The target is a stress-response A/B barrel domain-containing protein from Methylacidiphilum.

Target sequence: MIHHICLLSSPKAASPEQIDNLMIETRLRLLKIPEVMNLRVGKSVNSNNSYFFFFSFDVDSLEKLELVKQTAYYYQFEKQVLSSLSALKTEYDFEMEPKKETD

Starting nanobody, numbered sequentially along the chain: QVQLQESGGGLVQAGESLRLSCAASGGTSSLSSMGWFRQAPGKEREFVASIVWLLNSTYAMDFVKGRFTISRDNSKNTLYLQMNSLKPEDTAVYYCAAFSYDGGTDSNDPYDYWGQGTQVTVSS

Predicted structure:
Amino acid sequence: MIHHICLLSSPKAASPEQIDNLMIETRLRLLKIPEVMNLRVGKSVNSNNSYFFFFSFDVDSLEKLELVKQTAYYYQFEKQVLSSLSALKTEYDFEMEPKKETD
Amino acid sequence: QVQLQESGGGLVQAGESLRLSCAASGGTSSLSSMGWFRQAPGKEREFVASIVWLLNSTYAMDFVKGRFTISRDNSKNTLYLQMNSLKPEDTAVYYCAAFSYDGGTDSNDPYDYWGQGTQVTVSS
Repeated sequence: MIHHICLLSSPKAASPEQIDNLMIETRLRLLKIPEVMNLRVGKSVNSNNSYFFFFSFDVDSLEKLELVKQTAYYYQFEKQVLSSLSALKTEYDFEMEPKKETD
Repeated sequence: QVQLQESGGGLVQAGESLRLSCAASGGTSSLSSMGWFRQAPGKEREFVASIVWLLNSTYAMDFVKGRFTISRDNSKNTLYLQMNSLKPEDTAVYYCAAFSYDGGTDSNDPYDYWGQGTQVTVSS
């Protein structure tokens, strides 16, 4: 299982209302994608963060992650929601089951 | 339940302008966004521009950026597409679409509601 983390930065300040509504939009759009599990969304609580927002979810594999990114829901989330705020993603992927039997 | 009706298409010369309208009616209180798509002959339908209601923010694809402006009427649930500096490549059927928070489940087409389309023809 892969944990996918996206941190958002932007050269433009989004209003507090826009950030709260982004939490709603992110959940409503990404929860329509069946491969997305354990979706989390959050906003920055202080001005020292380089990132104003994050979302994260689990997928079964990196192959499934690519399928998520190719769905119309995810593509439109990036193009319509994130781009409308000039948001830039920094992405991190972690394996949730790191130990395997040795070869 | 949401019904979308486009208008404003037609035949114009290259360099001219058109304004498309899309009126939304019915159960519109749960709409998240509205947008414009287009489909040229022999091509797949492509996204043009959208407004996200809660964010009051817009996005337009690069191939129309600076030429097309999407906007809405606050009081009438009406979406507009102002199309300036039209090119023959802009010739297509233009569709209005709406995404609803409580709408459809089709993962291949996230927009729940579609208009019938309006033809825009740009001659050289």

All structures and binding outcomes here are computed predictions, not measurements.

## Design 1

Is L55F/S57G expected to increase the affinity of the starting binder, our reference, for the target?

Prediction: No; a decrease is expected. In the reference, CDR2 residue Leu55 lies against the target's Gln18, Asn21, Leu22 and Leu85, while Ser57 hydrogen-bonds to target Ser84. Phenylalanine may crowd the first site, and glycine removes the hydroxyl from the second. The variant has no reliable modelled pose, and either mutation could be responsible.

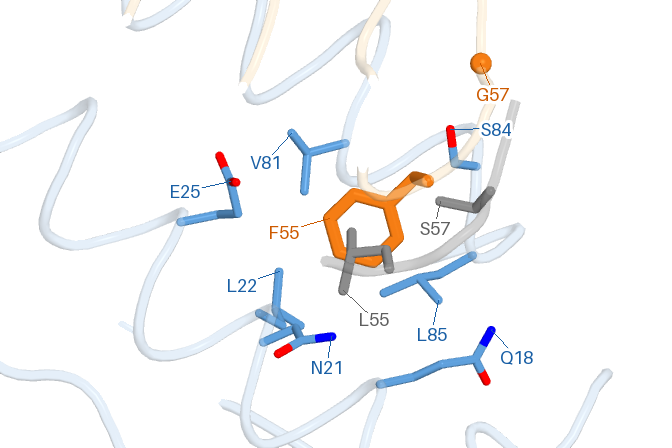
L55F/S57G near target Gln18, Asn21, Leu22, Ser84 and Leu85, with old side chains gray, new ones orange and target residues blue. Here and below, any dashes link polar atoms that lie close in one sampled model; the text counts only contacts that most of the models share.

## Design 2

Does the F99Y/G104S variant still hold onto the target as well as the reference?

Prediction: Yes, about as well. In CDR3, Phe99 rests against the target's Arg29, Lys32 and Tyr73, and Gly104 only grazes the last two. Tyrosine retains the ring, so the change may be easy to accommodate, although the variant's placement is uncertain. The reference is unchanged.

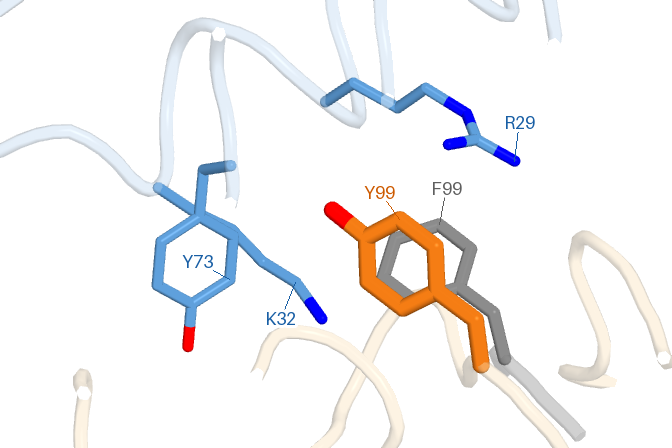
F99Y beside target Arg29, Lys32 and Tyr73.

## Design 3

What is the predicted impact of L55V/S107G on binding strength?

Prediction: Binding strength decreases. Valine is shorter than Leu55 and may not reach the target's Leu22 and Leu85. In CDR3, Ser107 only brushes target Ala72 and Tyr73, but glycine could loosen the loop. Without a dependable pose neither explanation can be checked, and the pair is dropped.

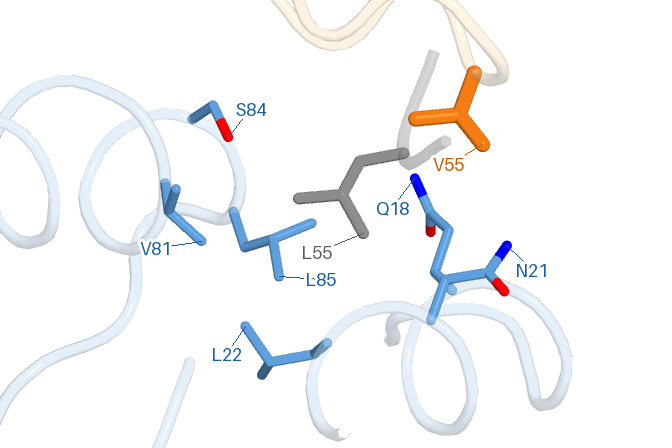
L55V laid onto the reference pose, near target Gln18, Asn21, Leu22 and Leu85.

## Design 4

Is S32N expected to increase the binder's affinity?

Prediction: No; a decrease is expected. Ser32, in CDR1, hydrogen-bonds to the target's Glu25. Asparagine can also donate hydrogen bonds, but its larger amide may not fit the geometry that suits a hydroxyl. The variant's contacts are unresolved, and Ser32 stays.

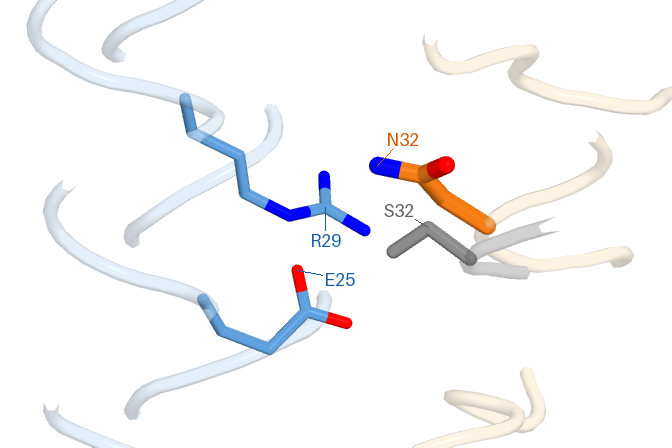
S32N beside target Glu25 and Arg29.

## Design 5

Does the Y59G/Y101K variant hold onto the target as well as before?

Prediction: No, it holds on less well. Tyr59, in CDR2, lies against target Ser83. Tyr101, in CDR3, hydrogen-bonds to target Glu25 and covers both it and Leu28. Lysine could in principle pair with Glu25, but losing two rings probably costs more than that could repay. No clear pose emerges, and both tyrosines remain.

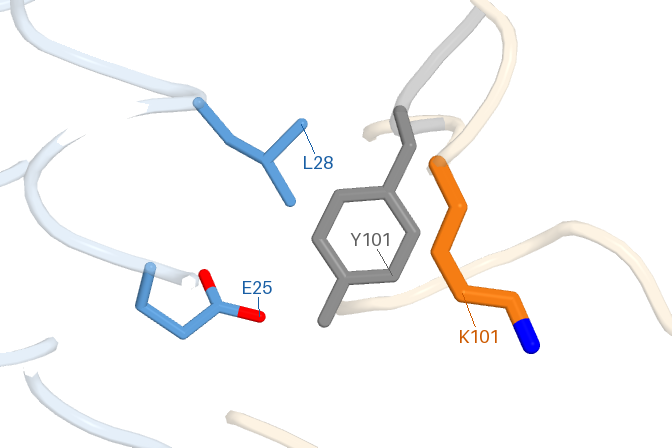
Y101K beside target Glu25 and Leu28.

## Design 6

How does Y101W affect predicted binding strength?

Prediction: Binding strength decreases. Tryptophan offers a broad aromatic face for the target's Leu28, but it is bulkier and lacks the hydroxyl with which tyrosine can bond to target Glu25. Though the variant cannot be placed reliably, the result suggests that aromatic character alone is insufficient. Tyr101 is kept.

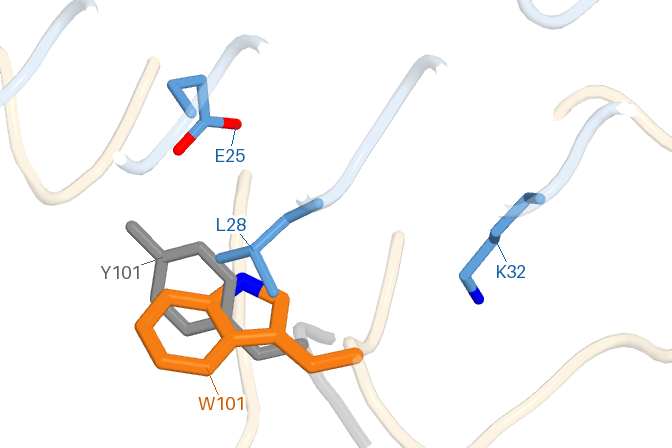
Y101W near target Glu25, Leu28 and Lys32.

## Design 7

Is S57M/T58S expected to raise affinity for the target?

Prediction: No; a decrease is expected. Methionine replaces the short hydroxyl side chain that meets target Ser84 with a long nonpolar one. Neighbouring Thr58 makes only glancing contact with Ser84, so position 57 is the likelier cause. However, the mutations are not separated and the new pose is uncertain. Neither is retained.

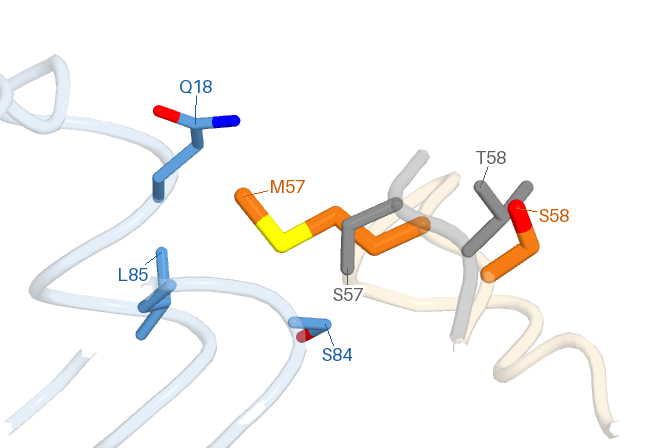
S57M/T58S near target Gln18, Ser84 and Leu85.

## Design 8

Does the S57F/D106E variant grip the target as well as the reference?

Prediction: No, it holds on less well. Phenylalanine cannot reproduce the side-chain hydrogen bond from Ser57 to target Ser84, and it needs much more room. D106E preserves the charge of a CDR3 residue that scarcely reaches target Tyr73. Suspicion again falls on position 57, with no trustworthy pose to confirm it. The reference stands.

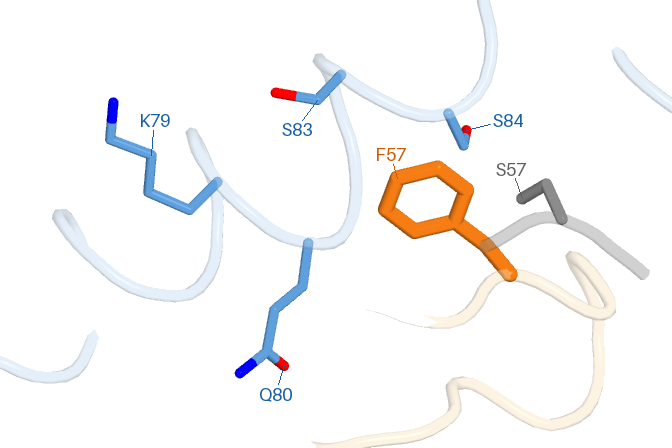
S57F near target Lys79, Gln80, Ser83 and Ser84.

## Design 9

What impact is F99V predicted to have on binding strength?

Prediction: Binding strength decreases. Phe99 extends to the target's Arg29, Lys32 and Tyr73. Short, branched valine probably cannot span that distance and has no polar group to form a substitute contact. Its actual placement is undetermined, and the mutation is discarded.

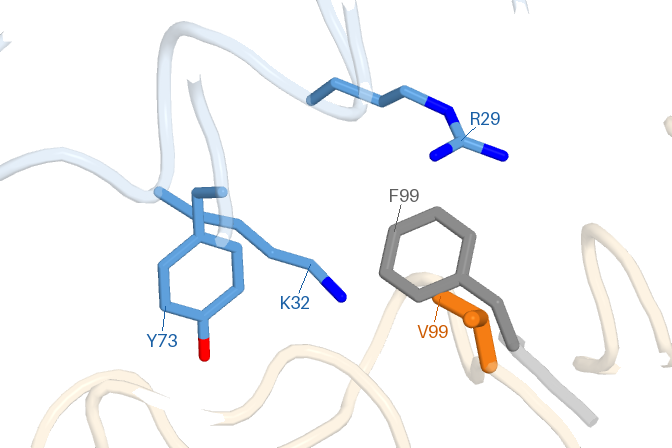
F99V beside target Arg29, Lys32 and Tyr73.

## Design 10

Is Y59G on its own expected to increase affinity?

Prediction: No; a decrease is expected. Glycine removes the ring that lies against target Ser83 and may also make this end of CDR2 more flexible. No firm pose is obtained. Because Y59G is unfavorable alone, the loss in design 5 cannot simply be blamed on Y101K. Tyr59 stays.

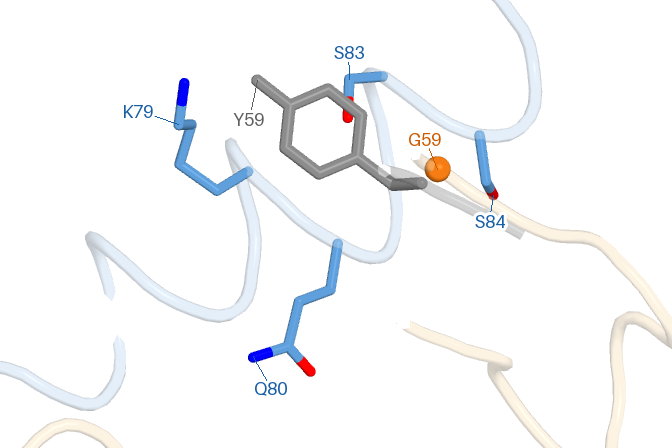
Y59G near target Lys79, Gln80, Ser83 and Ser84.

## Design 11

Does the S50M/G104A variant hold onto the target as well as before?

Prediction: Yes, and even better. Ser50, in CDR2, hardly reaches the target's Gln80, whereas the longer Met50 settles against it. Ala104 makes no consistent target contact, and binder Pro110 loses its contact with target Tyr73. Filling the space beside Gln80 is a plausible source of the gain, though alanine could also steady CDR3. This design becomes the reference.

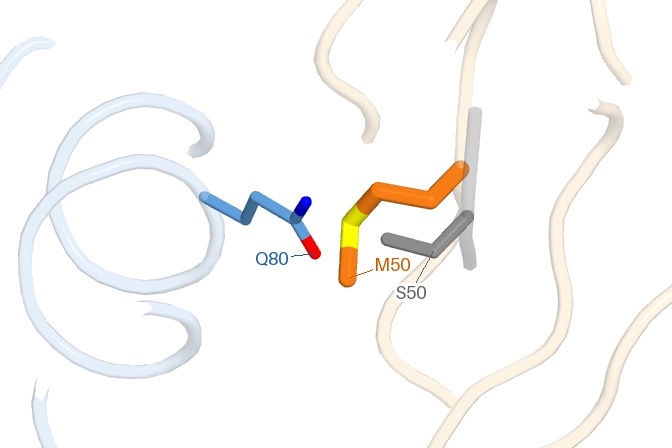
S50M beside target Gln80.

## Design 12

How does S107R change the predicted binding strength of this new reference?

Prediction: Binding strength increases. Ser107 only skims target Ala72. The long, positively charged Arg107 forms a salt bridge with target Glu35, and its backbone hydrogen-bonds to the backbone of Ala72. Nearby, the binder's Ala104 gains a backbone hydrogen bond to target Tyr73, and Thr105 rests on the same residue. In CDR2, Leu54 now meets target Ile24. Arginine appears to anchor CDR3, and it is carried forward.

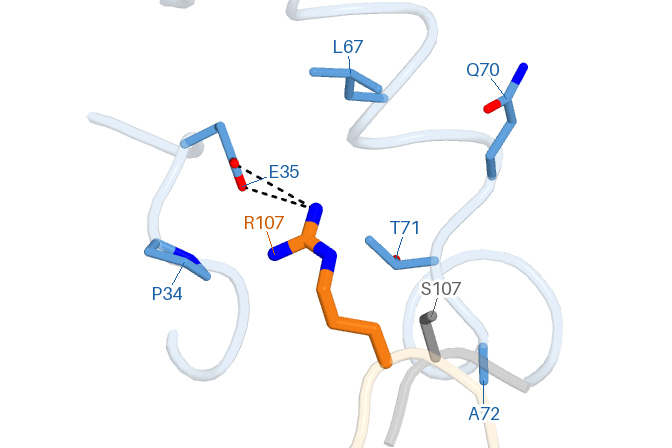
S107R near target Glu35, Gln70, Thr71 and Ala72.

## Design 13

Is S32A/S57H expected to increase affinity?

Prediction: No; a large decrease is expected. In the reference, Ser32 hydrogen-bonds to the target's Glu25 and Arg29, and Ser57 to target Ser84. Alanine has no hydroxyl, while histidine is polar but much larger than serine. Disturbing both sites together may explain the size of the loss, but the variant has no dependable pose. Both mutations are dropped.

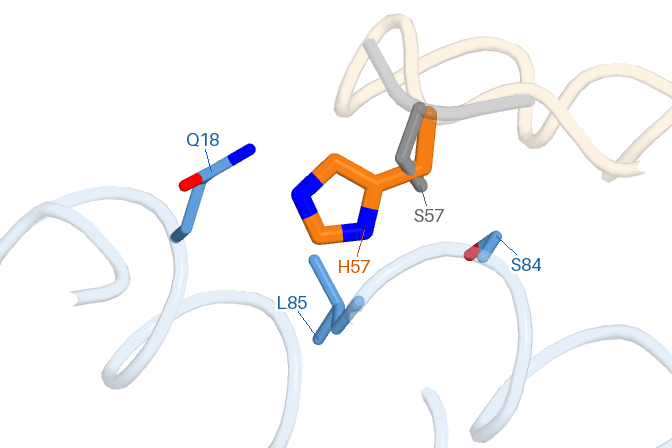
S57H laid onto the reference pose, near target Gln18, Ser84 and Leu85.

## Design 14

Does the A104L/R107S variant keep its hold on the target?

Prediction: No, it holds on less well. Returning to Ser107 removes the salt bridge with target Glu35 and the backbone bond with Ala72, leaving faint contact with Thr71 and Ala72. Leu104 lacks the backbone bond that Ala104 makes to target Tyr73 and finds no lasting replacement. This mirrors design 12 and points to the arginine, although leucine may contribute. The reference is retained.

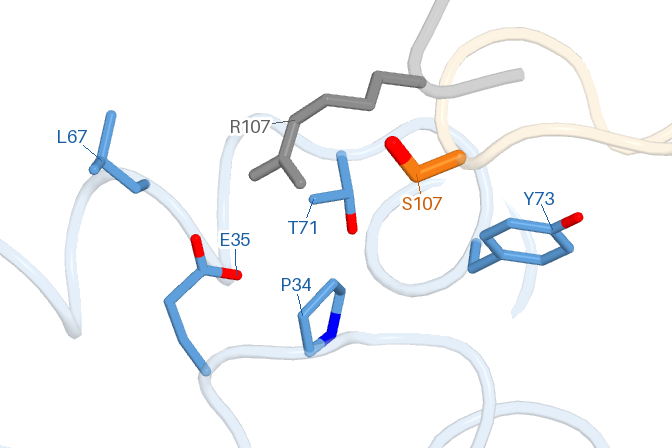
R107S near target Glu35, Thr71 and Tyr73.

## Design 15

What is the predicted impact of S57T/F99Q on binding strength?

Prediction: Binding strength increases. Thr57 preserves serine's hydrogen bond and close contact with target Ser84, adding only a methyl group. Gln99 trades phenylalanine's contacts with target Arg29, Lys32 and Tyr73 for a hydrogen bond to target Gln76. A ring is therefore dispensable here; unlike valine, glutamine may have the reach and polarity to find another partner.

Elsewhere, Met50 gains contact with target Gln76, and Leu54 a backbone bond to target Glu25. Ser32 exchanges its two earlier hydrogen bonds for a backbone bond to target Arg29, and Leu55 loses its backbone bond to target Gln18. Neither mutation can be credited alone, and both enter the reference.

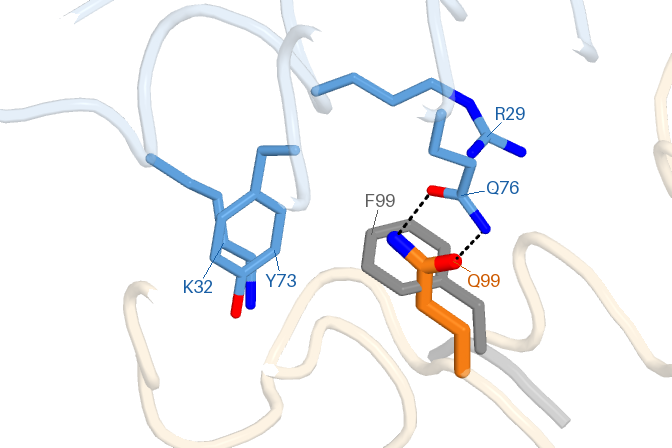
F99Q near target Arg29, Lys32, Tyr73 and Gln76.

## Design 16

Is A104Y/N108E expected to increase affinity for the target?

Prediction: Yes, an increase is expected. The mutated residues' contacts do not explain it. Tyr104 makes no persistent target contact, and Glu108 only brushes target Tyr75 and Gln76, much as Asn108 brushes Ala72.

The pose shifts, however. Binder Ser33 and Gln99 now hydrogen-bond to target Gln80, and Val52 presses against it. In exchange, the contacts of Ser32 with target Arg29, framework Phe47 with Gln80, and Met50 with Gln76 disappear. The pair may act indirectly through the shape of CDR3. This design becomes the reference.

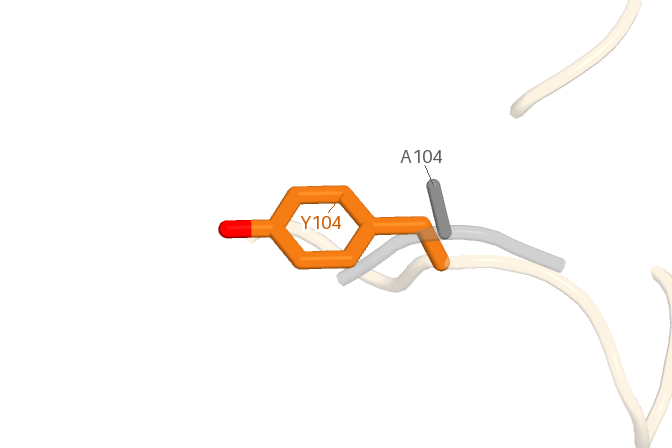
A104Y with the previous binder laid onto the new pose and no target residue close enough to be drawn.

## Design 17

Does the V52S variant hold onto the target as well as before?

Prediction: No, it holds on far less well. Val52, in CDR2, nestles among the target's Glu25, Gln80 and Val81. Serine gives up this packing for a hydrogen bond to Glu25, and the pose moves. Ser33 and Gln99 lose their bonds to target Gln80, and Tyr101 no longer lies against Glu25.

Phe47 and Tyr59 gain contact with target Gln80, and Leu54 a backbone bond to target Asn21, but these do not compensate. Valine's nonpolar bulk probably seats the surrounding interface, so Val52 stays.

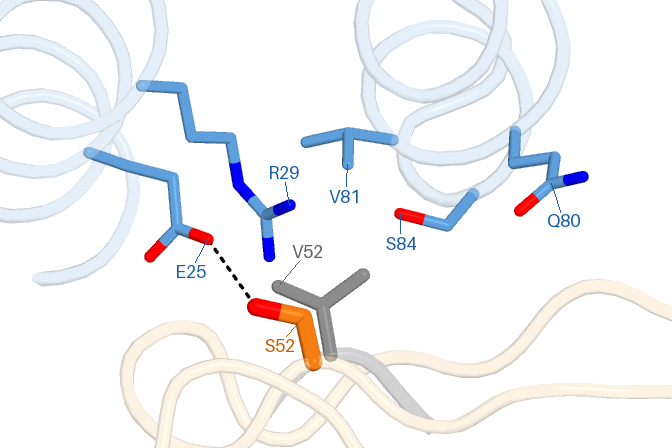
V52S among target Glu25, Arg29, Gln80, Val81 and Ser84.

## What the predictions favor

Design 16 is the best overall. It carries S50M/S57T/F99Q/G104Y/S107R/N108E and is predicted to bind far better than the starting nanobody, with a confidently modelled interface.

Final sequence: QVQLQESGGGLVQAGESLRLSCAASGGTSSLSSMGWFRQAPGKEREFVAMIVWLLNTTYAMDFVKGRFTISRDNSKNTLYLQMNSLKPEDTAVYYCAAQSYDGYTDREDPYDYWGQGTQVTVSS

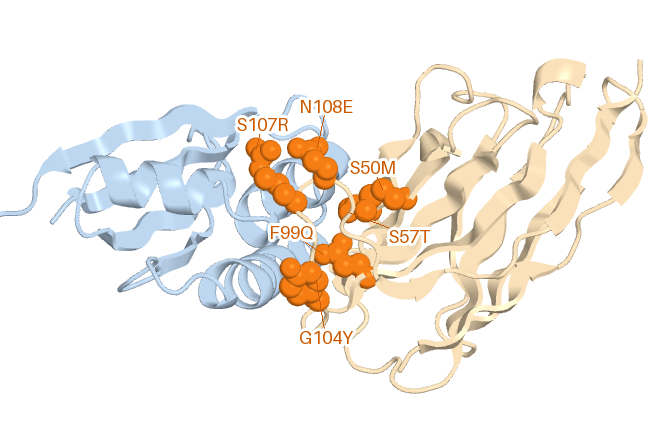
The final complex, with the target pale blue, the binder pale orange and side chains that differ from the start as orange spheres.

On this helical target surface, the predictions favor nonpolar CDR2 side chains. Val52 fits against target Glu25, Gln80 and Val81, and Met50 against Gln80. Leu54 and Leu55 cover the target stretch from Asn21 to Glu25. Beside them, position 57 suits a small hydroxyl side chain, serine or threonine, for target Ser84, while Tyr59 lies over Ser83 and Ser84.

Polar groups complete the modelled interface. Ser33 and Gln99 hydrogen-bond to target Gln80, with Ser33 also reaching Arg29. Tyr101 bonds to target Glu25 and covers Leu28 and Arg29, and Asp102 pairs with target Lys32. Arginine is favored at 107, although in the final pose it bonds to the backbone of target Gln70 and rests on Ala72 and Tyr75, without its earlier Glu35 salt bridge.

The clearest mutations to avoid are V52S, Y59G, Y101W, F99V and S32N, each predicted to weaken binding on its own. Glycine or bulky residues at 57 and replacements for Leu55 also look unfavorable, though they appear only alongside other mutations.